Side-chain changes in a minibinder against a DUF3291 domain-containing protein

A tryptophan on one helix is the landmark of this site on the target, a DUF3291 domain-containing protein from Actinomycetes. Around it lie other aromatic residues and several charged ones. The binder has 93 residues and meets the target with a phenylalanine-rich loop and two helices. All structures and binding effects described here are computed, and none has been measured.

Target sequence: MTGPAVDSDAEAMAKNHLAQLNVGRLRYPFGSGEAEEFIAALDPINALVDRAPGFVWRLTGVGGKDSAAIDPDEDLVTNLTVWESREAMWEFTYRAEHREFLQRRREWFQPQNEASTVLWWIPAGHIPTPLEGRDRLFRLRESGPTPEAFSFGQHFEPVTTQLAAL

Starting binder sequence: MRFLFFLFLFFVQFSPEQQEDMLQFLLFGLKYLEKKVKKAEKEGDEEKYEELVEYFKEFAESMEELFEEYGNHSPKAKKIYKEFKKEVKKYEN

Predicted starting complex, target first:
């Protein structure tokens, strides 16, 4: 019976970070010249995000291979990031420049006809896994946006924040 | 500084529903920047106001290609695009 007063109010006010996962299927295999161009174009963006205000963590290294070890679909490239708030993520997204990458996106990735990006709230200090993110993506695909798995265009507040306000 | 869409690095083709969702997100971003512009104006912070208006214009310019590509593909996308143009027009001077 220790620490009850410290837990409730401070944790409610300080607790939630925003996780974001997106996946894409390359047109060309990893190691091809075309895939190398994509990876090279990504490096400056990753360097910028690492210095962004309110950035917490991103999946690094061969995230697609780590995803493949957990996710049997080895052709998926995974981007998984954690932000202190939606405002921090939005600030980075709106400030970053990558016009060449946007113009060439169809050269690197196959078309998709279902949701490929998902957002969800996590407790501060939690580091999400690719499997956790794919589960949230599947929930979004199955049910549409909910407080537990939502999209860029339809945002939800964290459940803990809503409860604290009561 | 120019704005990029980092979150679209892996997704370059969208379903119609995702296109609408993306356009709505971009419009939210534009309105978020406008809220900050109005706050700086109300506070009389001229340097911050000028900086934020520049960011707003750069953001709108960077988004125009996506709105031109996707903004006429559905009634909902057309509505979002119309609202985008309305917001941008406020700051063309």
């Amino acid at each position: 019976m220790t620490g009850p007063a410290v837990d409730s109010d401070a944790e409610a006010m300080a607790k939630n970070h925003l996780a974001q996962l997106n996946v894409g299927r390359l047109r060309y295999p990893f190691g091809s010249g075309e895939a190398e161009e994509f990876i090279a174009a990504l490096d400056p963006i990753n360097a910028l995000v690492d210095r962004a205000p309110g950035f917490v963590w991103r999946l690094t290294g061969v995230g697609g291979k780590d995803s493949a070890a957990i996710d049997p679909d080895e052709d998926l490239v995974t981007n998984l990031t954690v932000w202190e708030s939606r405002e921090a993520m939005w600030e980075f997204t709106y400030r970053a420049e990558h016009r060449e990458f946007l113009q060439r996106r169809r050269e690197w990735f196959q078309p998709q006809n279902e949701a490929s990006t998902v957002l969800w709230w996590i407790p501060a200090g939690h580091i999400p896994t690719p499997l956790e993110g794919r589960d949230r993506l599947f929930r979004l695909r199955e049910s549409g946006p909910t407080p537990e798995a939502f999209s860029f265009g339809q945002h939800f507040e964290p459940v803990t924040t809503q409860l604290a306000a009561l | 500084m120019r704005f990029l869409f980092f979150l679209f690095l892996f997704f370059v083709q969208f379903s119609p529903e995702q296109q609408e969702d993306m356009l709505q997100f971009l419009l939210f971003g534009l309105k978020y920047l406008e809220k900050k512009v109005k706050k700086a104006e109300k506070e009389g912070d001229e340097e911050k106001y000028e900086e934020l208006v520049e960011y707003f214009k750069e953001f709108a310019e960077s988004m125009e290609e996506l709105f031109e590509e996707y903004g006429n593909h559905s009634p909902k996308a057309k509505k979002i695009y119309k609202e985008f143009k309305k917001e941008v027009k406020k700051y063309e001077n």

Each mutant is compared with the parent sequence, meaning the best design up to that point.

1. F25L, in the binder's first helix, sends computed binding sharply down. Phe25 lies against the target's Trp90, Thr93, Tyr94 and Phe152, and its backbone hydrogen-bonds to Tyr94. With leucine, the complex cannot be modelled reliably, so there are no new contacts to inspect. Leucine is also hydrophobic, which suggests that this aromatic patch needs the size and flat face of a ring. Phe25 stays.

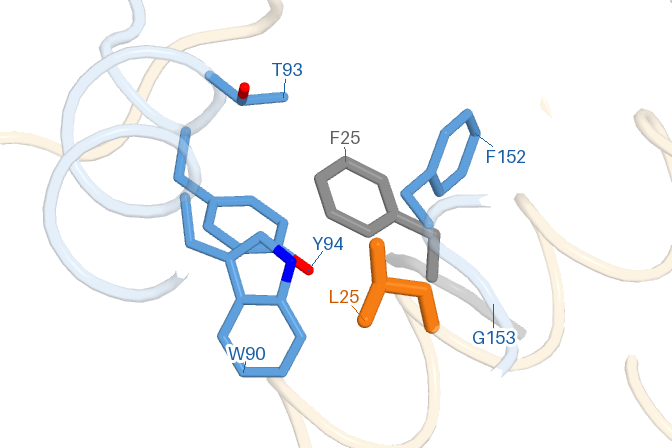
F25L, with the old side chain in gray, the new one in orange, and target residues including Trp90, Tyr94 and Phe152 in blue. Here and below, any dashes link polar atoms that lie close in one sampled model; the description keeps to bonds found in a majority of the models.

2. E65Y, in the second helix, leaves computed binding about level. Glu65 only grazes the target's Gln103, whereas tyrosine rests against it. The binder shifts, its Leu7 reaching target Phe92 as its Val12 leaves target Arg106. The fuller contact brings no net benefit, and the change is dropped.

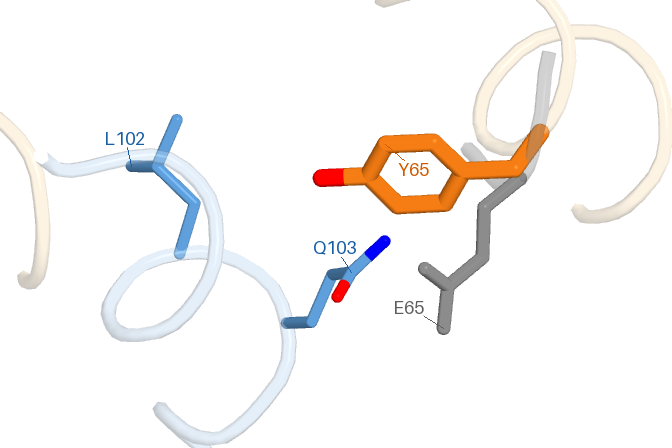
E65Y beside the target's Leu102 and Gln103.

3. For F28M, in the first helix, the predicted effect is neutral. Phe28 touches the target's Gly153, while methionine meets Trp90 in a shifted pose. Binder Asp21 trades its hydrogen bond to the Gly153 backbone for one to target Gln154, and target Tyr94 loses binder Phe25 but gains Leu33. These exchanges may cancel out, and the parent sequence stands.

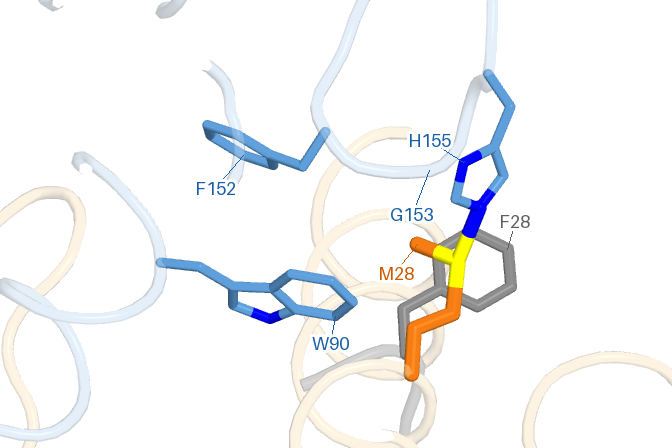
F28M with the target's Trp90, Phe152 and Gly153.

4. With F28D, computed binding goes up. Aspartate also exchanges the Gly153 contact for target Trp90, so reaching the tryptophan cannot alone explain the gain. This time the shift in pose brings binder Phe8 against the target's Ile45 and Thr81, with a backbone hydrogen bond to Asn79. A short, charged side chain may let the binder settle in a way that the bulkier phenylalanine and methionine do not. This mutant becomes the parent sequence.

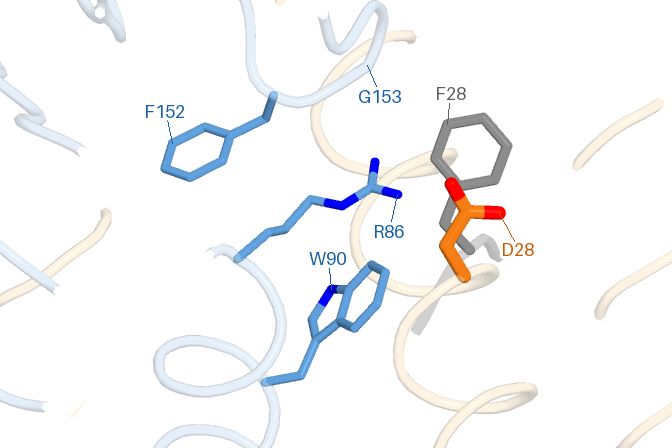
F28D among the target's Arg86, Trp90, Phe152 and Gly153.

5. F8L, in the binder's loop, makes little difference to computed binding. Phe8 touches the target's Ile45, Val49, Arg58, Ser67 and Thr81. Leucine instead lies against Asn79, and its backbone hydrogen bond moves from target Asn79 to Asn22. The ring's broad contacts therefore seem dispensable, although the change is not kept.

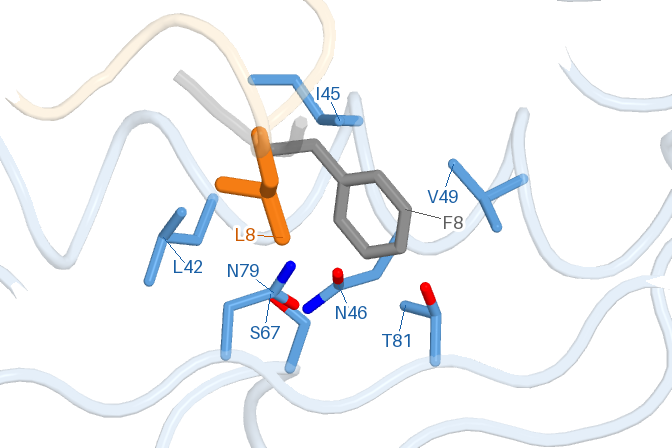
F8L near the target's Ile45, Val49, Asn79 and Thr81.

6. The predicted effect of Y55I, in the second helix, is positive. Tyr55 contacts the target's Tyr94 and Arg95, and isoleucine keeps only Tyr94. Binder Gln18 also loses touch with target Thr117. A compact hydrophobic group may fit more comfortably beside Tyr94, but the contacts alone do not explain the gain. Ile55 joins Asp28 in the parent sequence.

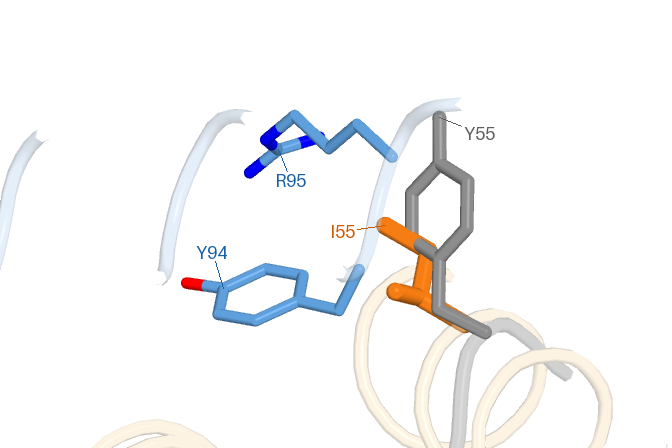
Y55I next to the target's Tyr94 and Arg95.

7. Computed binding holds steady with F8P. Proline, which has no backbone amide hydrogen, gives up the hydrogen bond to target Asn79 but keeps Ile45 and adds the hydrophobic Val49 and Phe92. Farther away, binder Tyr32 loses its hydrogen bond to target Glu91 with no evident net cost. Position 8 again looks tolerant, and the parent sequence retains phenylalanine.

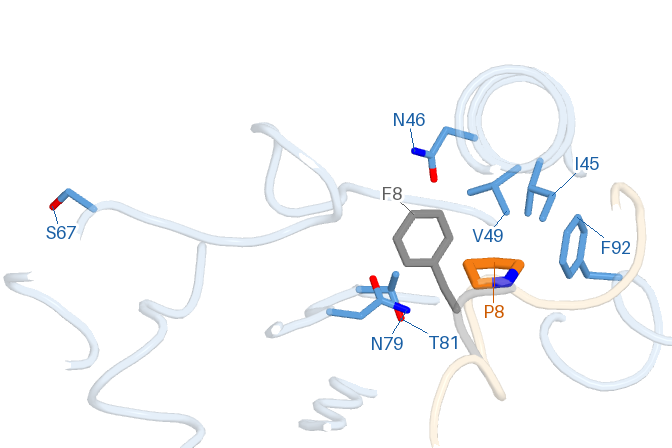
F8P with the target's Ile45, Val49, Asn79 and Phe92.

8. Y32I, in the first helix, has a negative predicted effect. Tyr32 spreads across the target's Glu87, Trp90, Glu91 and Tyr94 and hydrogen-bonds to Glu91, while isoleucine reaches only Trp90. New contacts elsewhere, including a hydrogen bond from binder Gln18 to target Ser116, do not compensate. The shorter, branched side chain probably covers too little of this target helix, and the change is dropped.

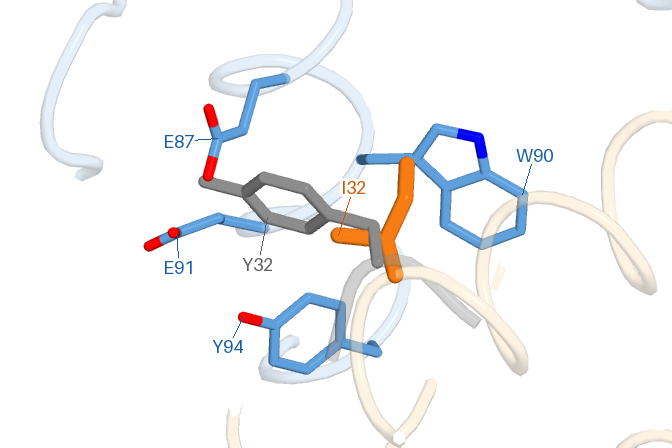
Y32I facing the target's Glu87, Trp90, Glu91 and Tyr94.

9. Computed binding goes far down with F25V. In the current parent sequence, Phe25 nestles among the target's Arg86, Trp90 and Phe152, with a backbone hydrogen bond to Trp90. Valine, like leucine, yields no trustworthy model of the complex. The matching results strengthen the inference that a smaller aliphatic group cannot stand in for this ring, so Phe25 remains.

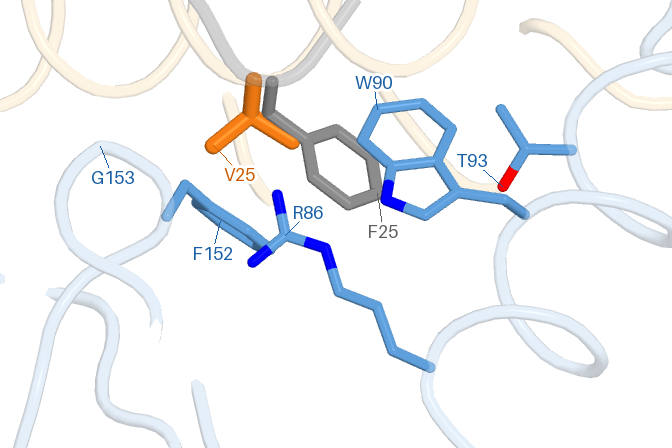
F25V among the target's Arg86, Trp90 and Phe152.

10. R2H, near the start of the binder's loop, is neutral in its predicted effect. Arg2 lies against the target's Glu97, which histidine hardly reaches, and binder Phe8 slips away from target Asn79. Despite the opposite charges, the arginine's contact with Glu97 appears to contribute little. The parent sequence is unchanged.

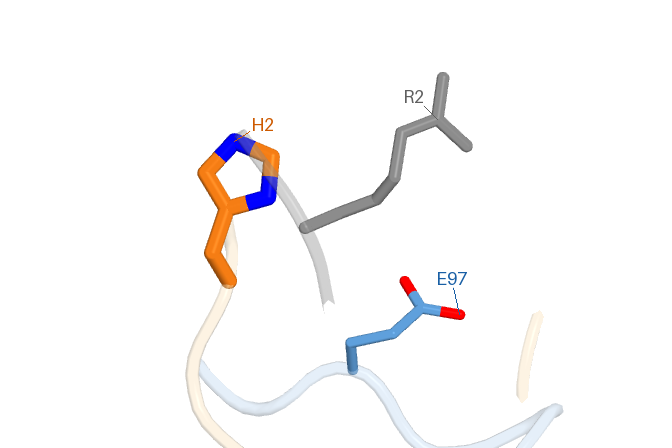
R2H near the target's Glu97.

11. After E69D, in the second helix, computed binding is much the same. Aspartate is a methylene shorter than glutamate, yet it keeps the salt bridges to the target's Arg105 and Arg106. Binder Arg2 also gains a salt bridge to target Glu97. The long, flexible arginines can probably adjust to either acid, and Glu69 stays.

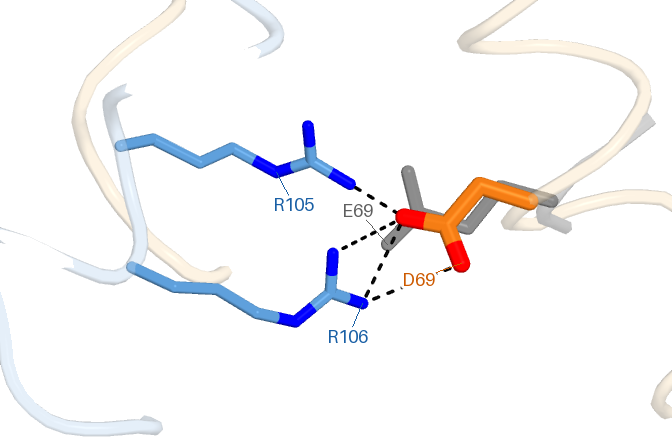
E69D opposite the target's Arg105 and Arg106.

12. F5V, in the loop, has no clear predicted effect. Phe5 touches the target's Ile45, whereas valine finds Leu48, Phe92 and Ala96. One hydrophobic arrangement seems to serve as well as the other, and the change is not carried forward.

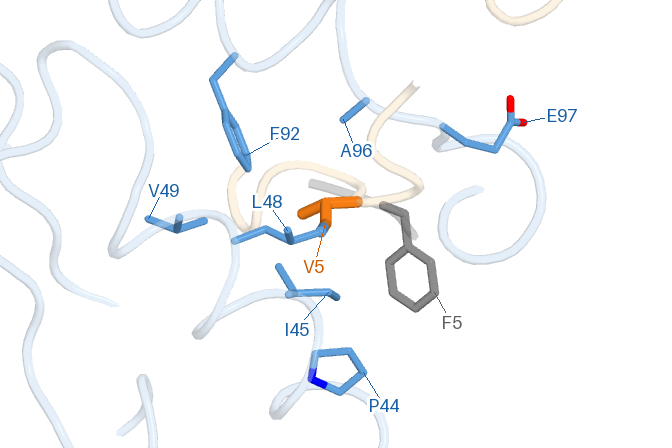
F5V with the target's Ile45, Leu48, Phe92 and Ala96.

13. F14D, farther along the loop, moves computed binding up. Phe14 leans on the target's Thr117, while Asp14, in a shifted pose, forms a backbone-to-backbone hydrogen bond with Gln112. Binder Val12 gains the target's Arg105, Arg106 and Pro111, although other contacts are lost, such as binder Leu7 with target Phe101. Because the new bond uses the main chain, aspartate may act indirectly, favoring a loop position suited to this polar stretch of the target. The change enters the parent sequence.

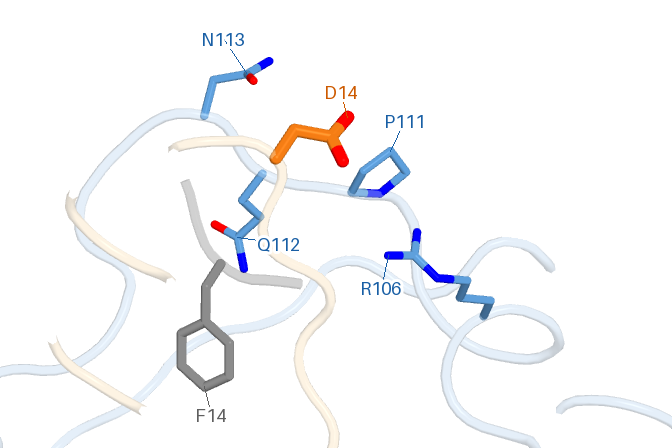
F14D, with the old binder laid onto the new pose, near the target's Arg106, Pro111, Gln112 and Asn113.

14. Y32F leaves computed binding essentially unchanged. Removing the hydroxyl removes the hydrogen bond to target Glu91, but the ring still covers Glu87, Trp90, Glu91 and Tyr94. Set beside Y32I, this suggests that the aromatic surface matters more than the hydrogen bond. The parent sequence keeps Tyr32.

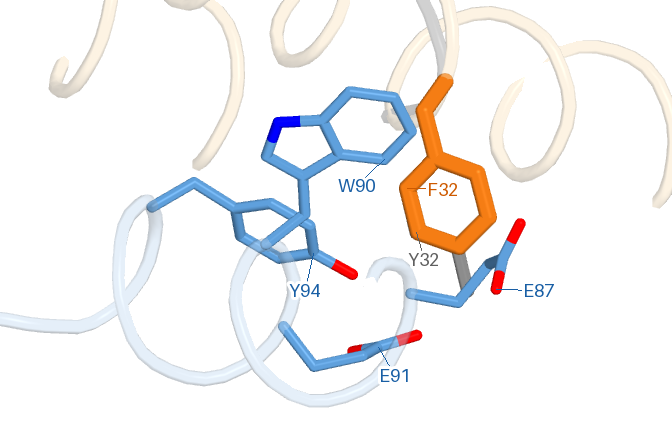
Y32F facing the target's Glu87, Trp90, Glu91 and Tyr94.

15. For D14I, the predicted effect is negative. Isoleucine preserves the backbone hydrogen bond with target Gln112 and adds contact with Pro111, so that bond alone is not enough. Next door, binder Gln13 loses its contact with Gln112 and its hydrogen bonds to the target's Ser116 and Glu114 backbone. With both isoleucine and phenylalanine trailing aspartate, a hydrophobic residue here may place the loop less favorably. Asp14 is retained.

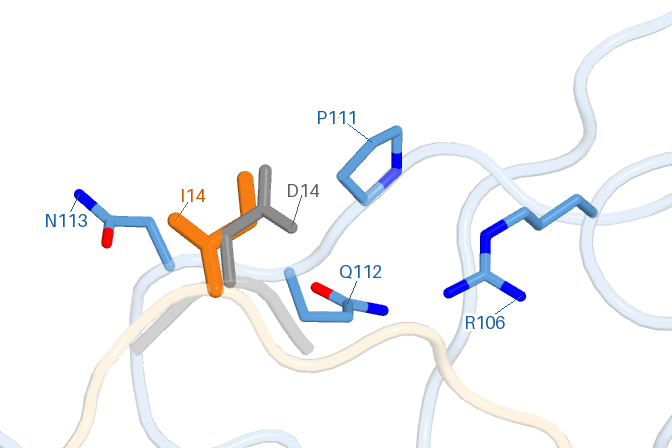
D14I beside the target's Pro111, Gln112 and Asn113.

The best design overall is mutant 13, which carries F28D, Y55I and F14D. Its computed binding is far above that of the starting binder.

Final binder sequence: MRFLFFLFLFFVQDSPEQQEDMLQFLLDGLKYLEKKVKKAEKEGDEEKYEELVEIFKEFAESMEELFEEYGNHSPKAKKIYKEFKKEVKKYEN

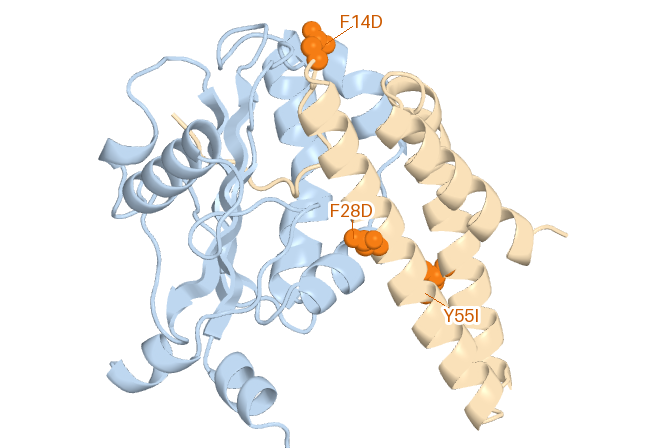
The whole final complex, with the target in pale blue, the binder in pale orange and the side chains that differ from the start as orange spheres.

Against this target, the predictions favor aromatic rings on the binder's first helix: phenylalanine at position 25, against the target's Trp90 and Phe152, and tyrosine or phenylalanine at 32, across Glu87, Trp90 and Tyr94. Elsewhere they prefer smaller residues to the original rings. These are aspartate at 28 beside target Trp90, isoleucine at 55 against target Tyr94, and aspartate at 14, where the binder's loop pairs with the backbone of target Gln112.

Either acid at binder position 69 pairs with the target's Arg105 and Arg106, and positions 2, 5, 8 and 65 tolerate the changes tried. The predictions argue against hydrophobic residues at 14 and 28, and against replacing the ring with a smaller aliphatic side chain at 32 or, above all, at 25.